Antibody Fv design against translation initiation factor 1A

An arginine at the start of a strand, just past a highly charged loop, marked this site on translation initiation factor 1A from the TACK group of archaea. The binder was an antibody Fv made of a VH and a VL chain. All structures and binding outcomes here were computed by a model that predicts structure, and none was measured.

Target sequence: MAKKRRKGGGEEAKKEVPLPSQEEGTILCVVVRVLGADHLLIRCQDGVERKARIPGSLRRRMWMREGDIVLAAPWDFRPERADVIYRYSKDEVRRLAEKGIVPRELIELSEEFM

Starting design: VH: QVQLTESGPGLVAPSQSLSITCTVSGFSVTSYSDHWVRQPPGKGLEWLVVILKRGTAYYNSALKSRLSISKDNSKSQVFLKMNSLQTDDTAMYYCARGAYLQYWGQGTTLTVSS VL: DIELTQSPATLSVTPGDSVSLSCRASQSIDDDLHWYQQKSHESPRLLIKYAFVLQSGIPSRFSGSGSGTDFTLSINSVETEDFGMYFCQQTYSVLITFGGGTKLEIK

Co-folded model of the target and the binder:
């Protein structure tokens, strides 16, 4: 017997979107170029351009395009490389920008691809 | 504006040591790797070493016993030391910055001659 | 260490010709291959990054292709300022290596 989940339980924890965190070593970036099926060239809020890996679970759910804003984790031993953690929707970017979380220069760079 | 400037001794006798300095300016934030590359007269480019922002270094396998790299982040300087110089170490020595060597200095000439 | 072999060693052409320069890696390096131009008495200049991505400020007559072990730099309609040395370089390994270079000279 399939158990029906209660709809709306916990007011959606309000958008459990991951945020950039110095503790976790994550930063916001814009996709500048798609390098193939599982890699991107990204320009991050620290001004550094990185080659980023897209994990298979994320790749299967979403495709990435130039201008997308992503959360990435630079590699400790090779910080010009990174893993993509999350891709933000346009609506999520708007809300984070209203909160001052997305730097203006990243929004401007993202808009150059639209 | 980004600028890398090498300075060194110019002329050194065989068996002596080379010490050269790269001074970096004009970067607004986080460059995280600096390289040394040399070029013998009329020949190709030979990568020597990289130092990452946190101080980890990787050395050319054939030369690692003679090379040492260090840096002073407070002065934006990177230092190369090379021991046991021979005449075939005569070359132009460049510093370069970035994961795929986006920025280059103009180089400093080292001549090893008695 | 990853060895990069460039061919030809020298390529003599007339301005207006289209040319291709080859770089072959001793093992697969995915797309971690970059191209540089070096004119006489100058430092190298980055042209192409990650096999095919044109660096900002580089003329569109330059293009790159390839992946794995075989890479090509193409110049469509060579101009007089294009003569000089061309190097490939890989960053697949933290132990960076350059190819031996191709000299592009006027016929």
């Amino acid at each position: 017997m399939a158990k029906k989940r209660r709809k709306g339980g916990g007011e959606e924890a309000k958008k459990e979107v991951p945020l950039p965190s110095q503790e976790e070593g994550t930063i916001l970036c814009v996709v500048v170029r798609v390098l193939g099926a599982d890699h991107l060239l990204i320009r991050c809020q620290d001004g550094v351009e990185r080659k980023a890996r897209i994990p298979g679970s994320l790749r299967r759910r979403m495709w990435m395009r130039e201008g997308d804003i992503v959360l990435a984790a630079p590699w400790d031993f090779r910080p010009e490389r990174a893993d993509v953690i999350y891709r933000y929707s346009k609506d999520e970017v708007r809300r984070l920008a209203e909160k001052g979380i997305v730097p203006r220069e990243l929004i401007e760079l993202s808009e150059e691809f639209m | 504006q980004v600028q890398l400037t090498e300075s060194g001794p110019g002329l050194v006798a065989p068996s002596q040591s080379l010490s050269i300095t790269c001074t970096v300016s004009g970067f607004s934030v986080t460059s995280y790797s600096d390289h040394w590359v040399r070029q013998p007269p009329g020949k190709g480019l030979e990568w020597l070493v990289v130092i990452l922002k946190r101080g980890t270094a990787y050395y050319n396998s054939a030369l690692k016993s003679r090379l040492s790299i260090s840096k002073d982040n407070s002065k934006s300087q990177v230092f190369l030391k090379m021991n046991s110089l021979q005449t075939d170490d005569t070359a132009m020595y460049y510093c370069a910055r970035g994961a795929y060597l986006q920025y280059w200095g103009q180089g400093t000439t080292l001549t090893v001659s008695s | 260490d990853i060895e990069l072999t460039q061919s030809p060693a020298t390529l003599s052409v007339t301005p207006g010709d289209s040319v291709s320069l080859s770089c072959r890696a001793s093992q697969s390096i995915d797309d971690d291959l970059h191209w540089y131009q070096q004119k006489s008495h100058e430092s190298p200049r980055l042209l192409i990054k990650y096999a095919f991505v044109l660096q900002s400020g580089i003329p569109s007559r330059f293009s790159g292709s390839g992946s794995g072990t075989d890479f090509t730099l193409s110049i469509n309609s060579v101009e007089t300022e294009d003569f000089g040395m061309y190097f490939c370089q890989q960053t697949y390994s933290v132990l960076i290596t350059f190819g031996g270079g191709t000299k592009l000279e006027i016929k």

Numbering runs sequentially along each chain and follows no antibody scheme. Binder residues always carry VH or VL, and all others belong to the target. The arginine was R81, preceded by the loop D76 to E80. The site also took in D46 and strands bearing R33, L35, L41, E49 and K51.

In the starting design, VL D31 formed a salt bridge with K51, and VL D32 bridged both K51 and R81. VL Y50, VL F52 and VL V53 covered the patch around R33, L35 and L41, while CDR-L3 lay against R78. VL K49 and VH Y100 both engaged E49, and VH A99 rested on E80. Each candidate was built on the best design so far, called the reference, and compared with it.

The first candidate combined VH T56R with VL T91S, and predicted affinity increased. VH position 56, in CDR-H2, had no lasting target contact with either side chain. VL S91, in CDR-L3, kept the threonine's backbone hydrogen bonds to R78 and R81, and VH A99 gained a backbone hydrogen bond to E80. That bond may have helped, but neither substitution could be credited alone. Both were carried into the new reference.

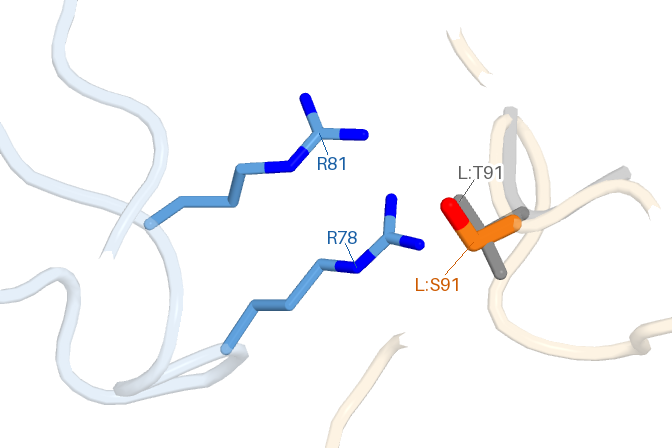
VL T91S beside target R78 and R81, with the old side chain in gray, the new one in orange and target residues in blue. Dashes in these pictures mark polar contacts in a single prediction; the text goes by what most predictions agree on, which may be fewer bonds.

VL V53N was predicted to bind far worse. The CDR-L2 valine had packed against R33, and with asparagine the model could not place the Fv reliably. An arginine has a nonpolar stem beneath its charged tip, and a small branched hydrocarbon may have suited it better than a polar amide.

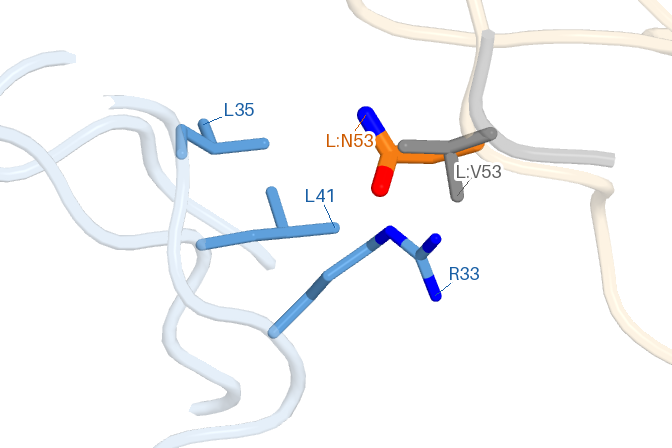
VL V53N with target R33, L35 and L41.

With VH S31L, predicted affinity was much lower. The serine in CDR-H1 had hydrogen bonded to D46, whereas the leucine variant gave no dependable complex. Leucine has no hydroxyl to offer a carboxylate and needs more room, and either difference could have mattered.

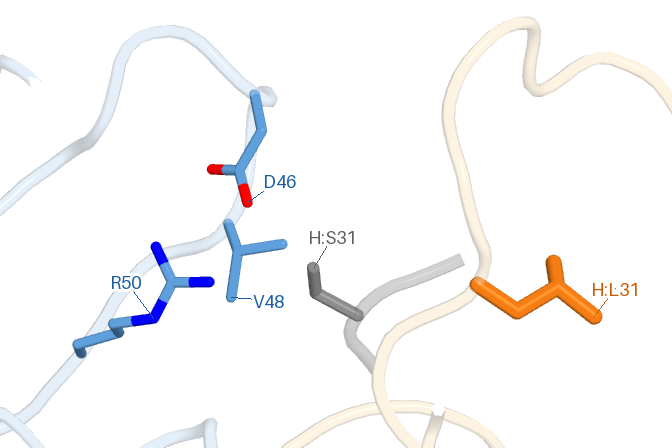
VH S31L laid onto the earlier design's pose, near target D46, V48 and R50.

VH Y58T left predicted affinity about unchanged. The CDR-H2 tyrosine had only grazed F77, and threonine made no persistent contact, while VH L52 began to pack against P79. The ring appeared to contribute little at this edge of the site. The substitution was not kept.

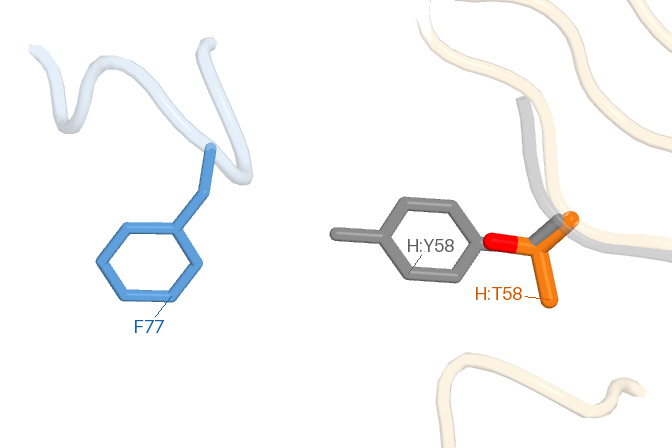
VH Y58T near target F77.

For VL D32E, the predicted effect was strongly negative. The aspartate in CDR-L1 had paired with both K51 and R81, and the glutamate variant had no trustworthy binding arrangement. Since the charge was the same, the likely problem was reach: an extra methylene could have moved the carboxylate off the spot where it served both partners.

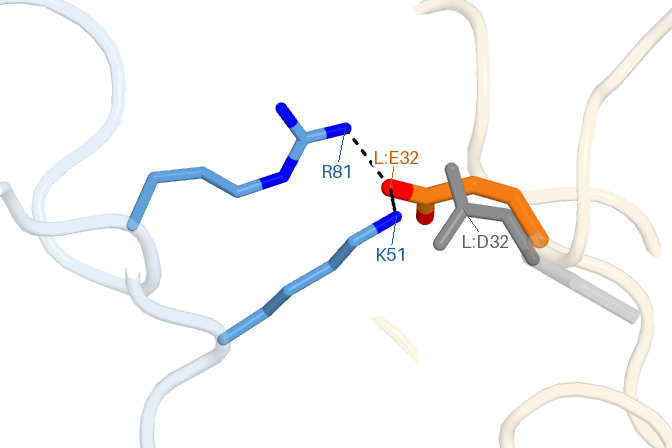
VL D32E with target K51 and R81.

VH G98A scored far below the reference in the prediction. The CDR-H3 glycine had only brushed E80, and with alanine the Fv's position became uncertain. So light a contact did not explain the loss. An added methyl can alter a loop's shape, though any such effect might depend on the surrounding residues.

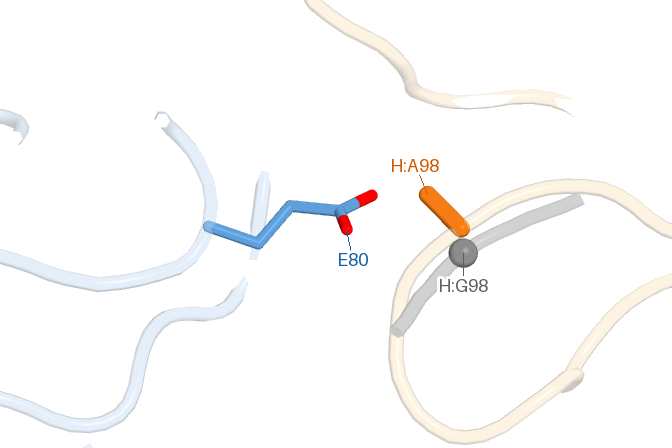
VH G98A laid onto the earlier design's pose, beside target E80.

Predicted affinity decreased sharply with VL Y50F. This CDR-L2 tyrosine had lain against L35, L41 and K51, and the phenylalanine variant could not be docked with confidence. Only the hydroxyl was removed, which suggested that a polar tip mattered where the leucines met the lysine, although no hydrogen bond to the target had been seen from it.

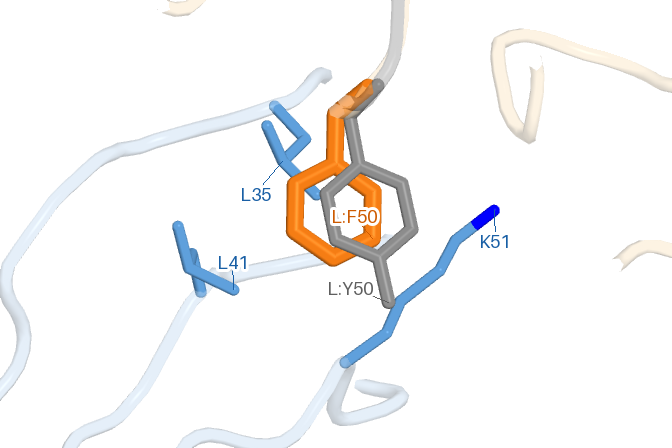
VL Y50F laid onto the earlier design's pose, with target L35, L41 and K51.

The candidate carrying VL V94P was predicted to bind much worse. Valine had packed against R78 from CDR-L3, and the proline variant yielded no reliable complex. Proline is also nonpolar but restricts the backbone, which this version of the Fv may have accommodated poorly. The contacts did not settle the cause.

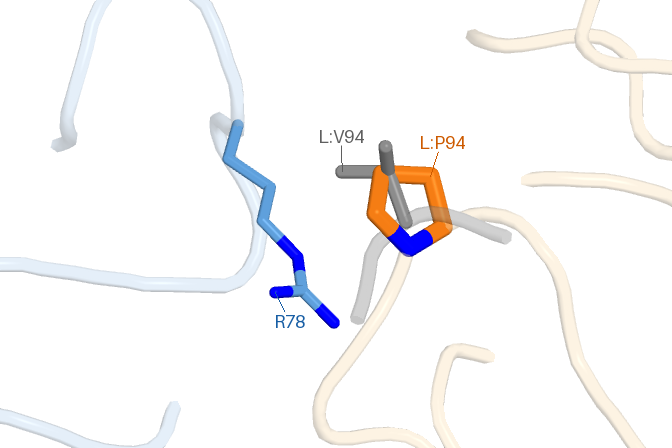
VL V94P beside target R78.

VH S31R, VH Y100E and VL K49F were tried together, and predicted affinity was far lower. Previously VH S31 had hydrogen bonded to D46, VH Y100 in CDR-H3 had hydrogen bonded to E49, and the framework residue VL K49 had formed a salt bridge with E49. No convincing pose remained. The candidate replaced both partners of E49 and put an acid in place of one, a plausible source of repulsion, but the loss could not be divided among the substitutions.

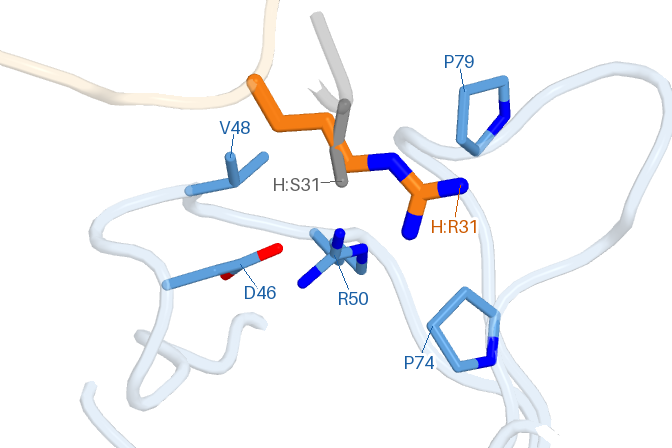
VH S31R among target D46, V48, R50, P74 and P79.

VL V53E had a large negative predicted effect. Glutamate could in principle have paired with R33, on which the valine had rested, but the model found no firm placement. As with asparagine, giving up compact nonpolar packing seemed costly, and a complementary charge did not make up for it.

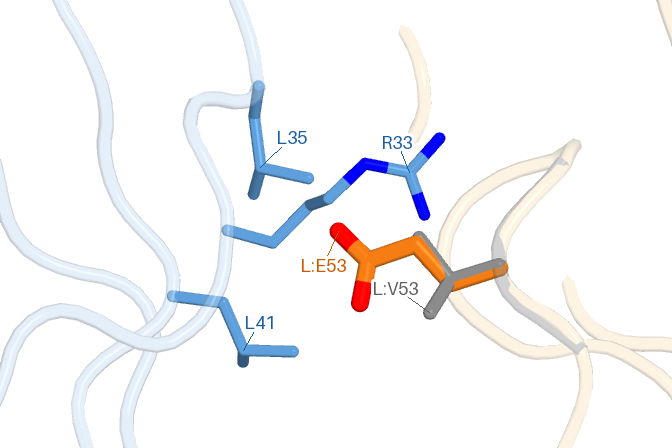
VL V53E laid onto the earlier design's pose, near target R33, L35 and L41.

With VL V53P, predicted affinity decreased steeply. The valine's contact with R33 again gave way to an uncertain complex. Proline is small and nonpolar, so polarity could not account for all three results here. The position seemed to need valine's shape, perhaps together with its backbone geometry.

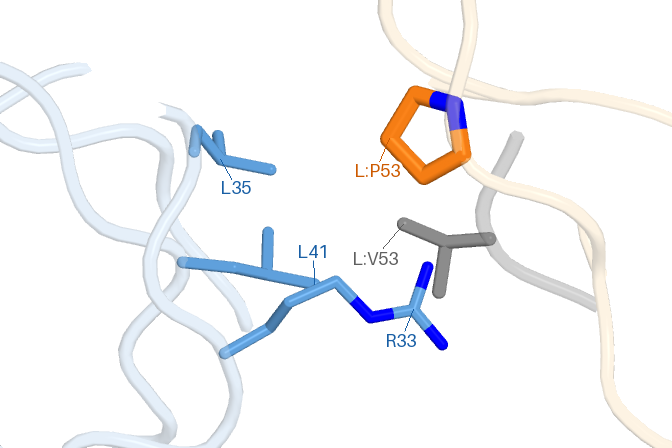
VL V53P with target R33, L35 and L41.

VH K53D was predicted to bind better. Both lysine and aspartate at this CDR-H2 position made only glancing contact with P79, so direct contacts did not explain the gain. Reversing the charge may have suited a target rich in arginine and lysine, or the shorter side chain may have fitted more easily. This candidate became the reference.

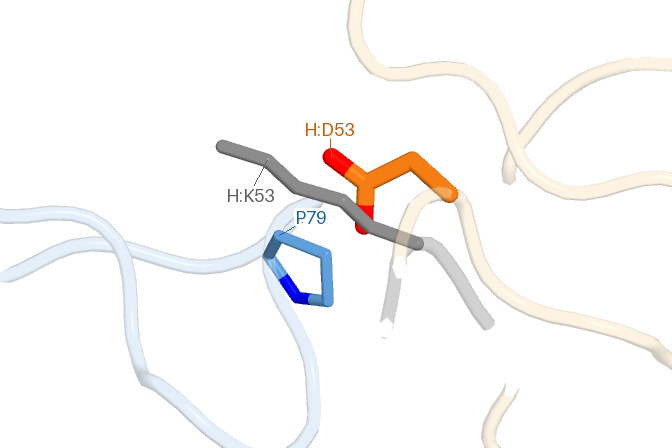
VH K53D next to target P79.

The pair VL D31F and VL F52W scored about level with the reference in the prediction. VL F31 traded the salt bridge with K51 for packing against L35, H39 and K51. VL W52 kept the phenylalanine's contact with L35 and also lay against R33. The added packing may have offset the lost charge pair, and neither substitution was retained.

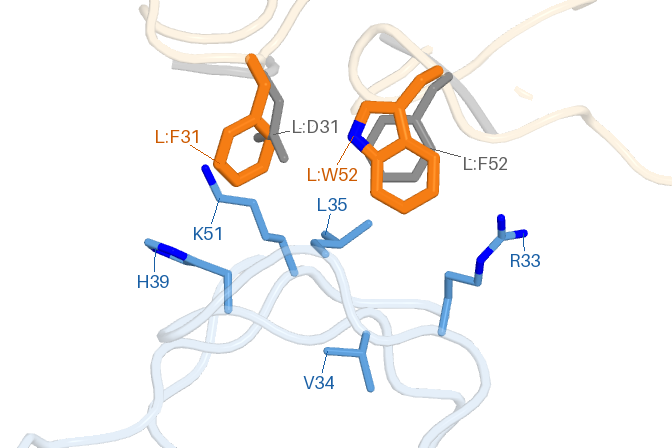
VL F52W and VL D31F with target R33, V34, L35, H39 and K51.

Predicted affinity increased with VH A99E. The CDR-H3 alanine had rested on E80. Glutamate formed salt bridges with R78 and R81, packed against E80 and R81, and made a backbone hydrogen bond to E80. A carboxylate long enough to reach both arginines probably outweighed the accompanying loss of a backbone hydrogen bond from VL S93 to R78. The substitution was carried forward.

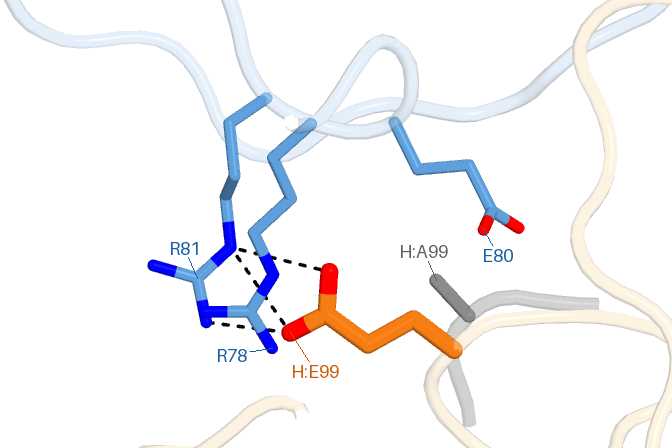
VH A99E with target R78, E80 and R81.

For VH V29S, VL D31N and VL V94P together, the predicted effect was positive. In CDR-H1, VH V29 had only skimmed D46 and V48, whereas serine packed against D46. VL N31 replaced the salt bridge to K51 with a hydrogen bond, and VL P94 packed on R78 as valine had. Proline had been strongly unfavorable by itself on an earlier reference, so its effect apparently depended on the rest of the Fv. No single substitution could claim the gain, and all three entered the reference.

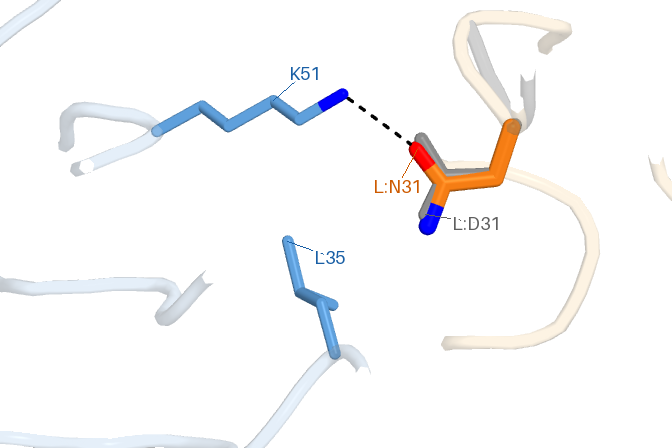
VL D31N near target L35 and K51.

Combining VH A57S, VH G98A and VL Y92D left predicted affinity much the same. VH position 57, in CDR-H2, stayed clear of the target, and VH A98 grazed E80 as glycine had. VL D92 preserved the backbone hydrogen bond to R78, which suggested that the tyrosine ring was dispensable. Elsewhere, VH E99 came close to the like charge of E80, and VL K49 lost its packing on L41. The reference stayed as it was.

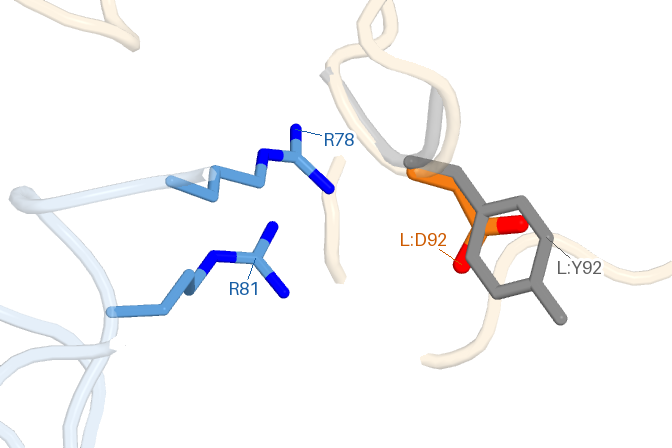
VL Y92D with target R78 and R81.

VH G98A alone, now on the current reference, had a roughly neutral predicted effect. The light touch on E80 persisted, and VL K49 again came away from L41. The substitution's earlier large penalty had disappeared, possibly because the intervening changes, including neighboring VH E99, held the complex more securely. It was not kept.

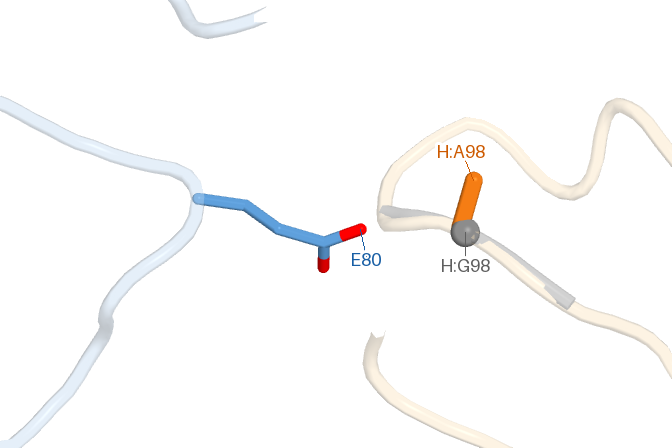
VH G98A beside target E80.

With VH S28T and VH S33T, both in CDR-H1, predicted affinity was essentially unchanged. VH S28 had hydrogen bonded to the backbone of D46, which threonine barely reached. VH T33 kept the serine's backbone and side-chain hydrogen bonds to E80 and added packing against P79. A small loss and a small gain may have cancelled, and the reference stood.

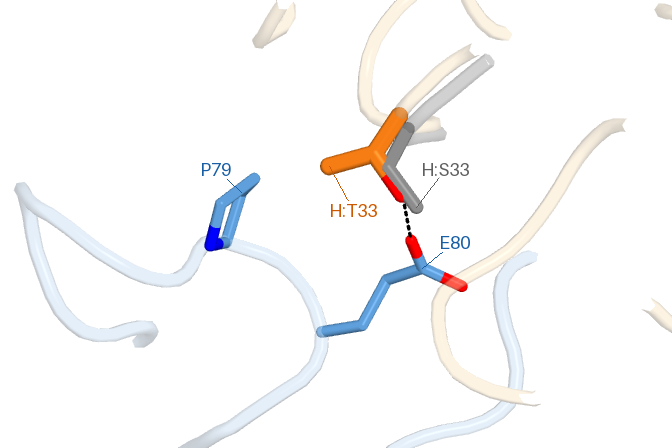
VH S33T with target P79 and E80.

The best design carried VH V29S, VH K53D, VH T56R and VH A99E, together with VL D31N, VL T91S and VL V94P. It was predicted to bind far better than the starting design, and its interface was modelled with confidence.

Final design: VH: QVQLTESGPGLVAPSQSLSITCTVSGFSSTSYSDHWVRQPPGKGLEWLVVILDRGRAYYNSALKSRLSISKDNSKSQVFLKMNSLQTDDTAMYYCARGEYLQYWGQGTTLTVSS VL: DIELTQSPATLSVTPGDSVSLSCRASQSIDNDLHWYQQKSHESPRLLIKYAFVLQSGIPSRFSGSGSGTDFTLSINSVETEDFGMYFCQQSYSPLITFGGGTKLEIK

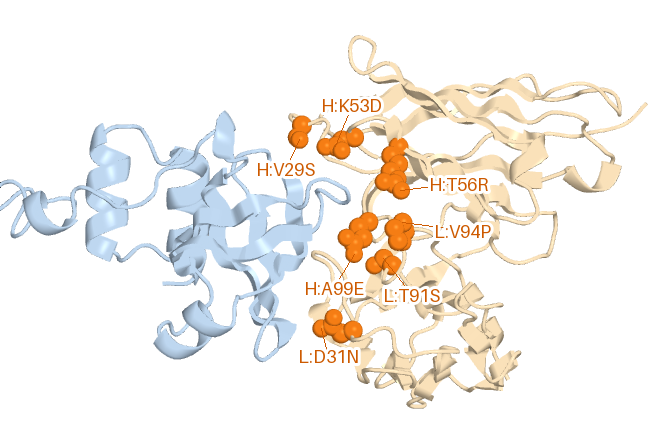
The whole final complex, with the target in pale blue, the binder in pale orange and side chains that differ from the start as orange spheres.

The predictions favored acids of the proper length at the target's basic center: aspartate at VL 32 for K51 and R81, and glutamate at VH 99 for R78 and R81. VL 31 could meet K51 without a charge, and VL 91 and VL 92 worked through their backbones. On the patch formed by R33, L35 and L41, they favored tyrosine at VL 50, an aromatic ring at VL 52 and valine at VL 53. The target's acids were met by hydrogen bond donors and bases: CDR-H1 serines at D46 and E80, VH Y100 and VL K49 at E49, and VH R54 at D76. Beside P79, aspartate was preferred to lysine at VH 53.

The predictions argued against lengthening VL D32, removing the hydroxyl of VL Y50, replacing VL V53 with a polar residue or proline, and putting a bulky side chain at VH 31. Taking both partners from E49 was also suspect, though it was never tested alone. Alanine at VH 98 and proline at VL 94 were tolerated only in later designs, so each would need checking in any new background.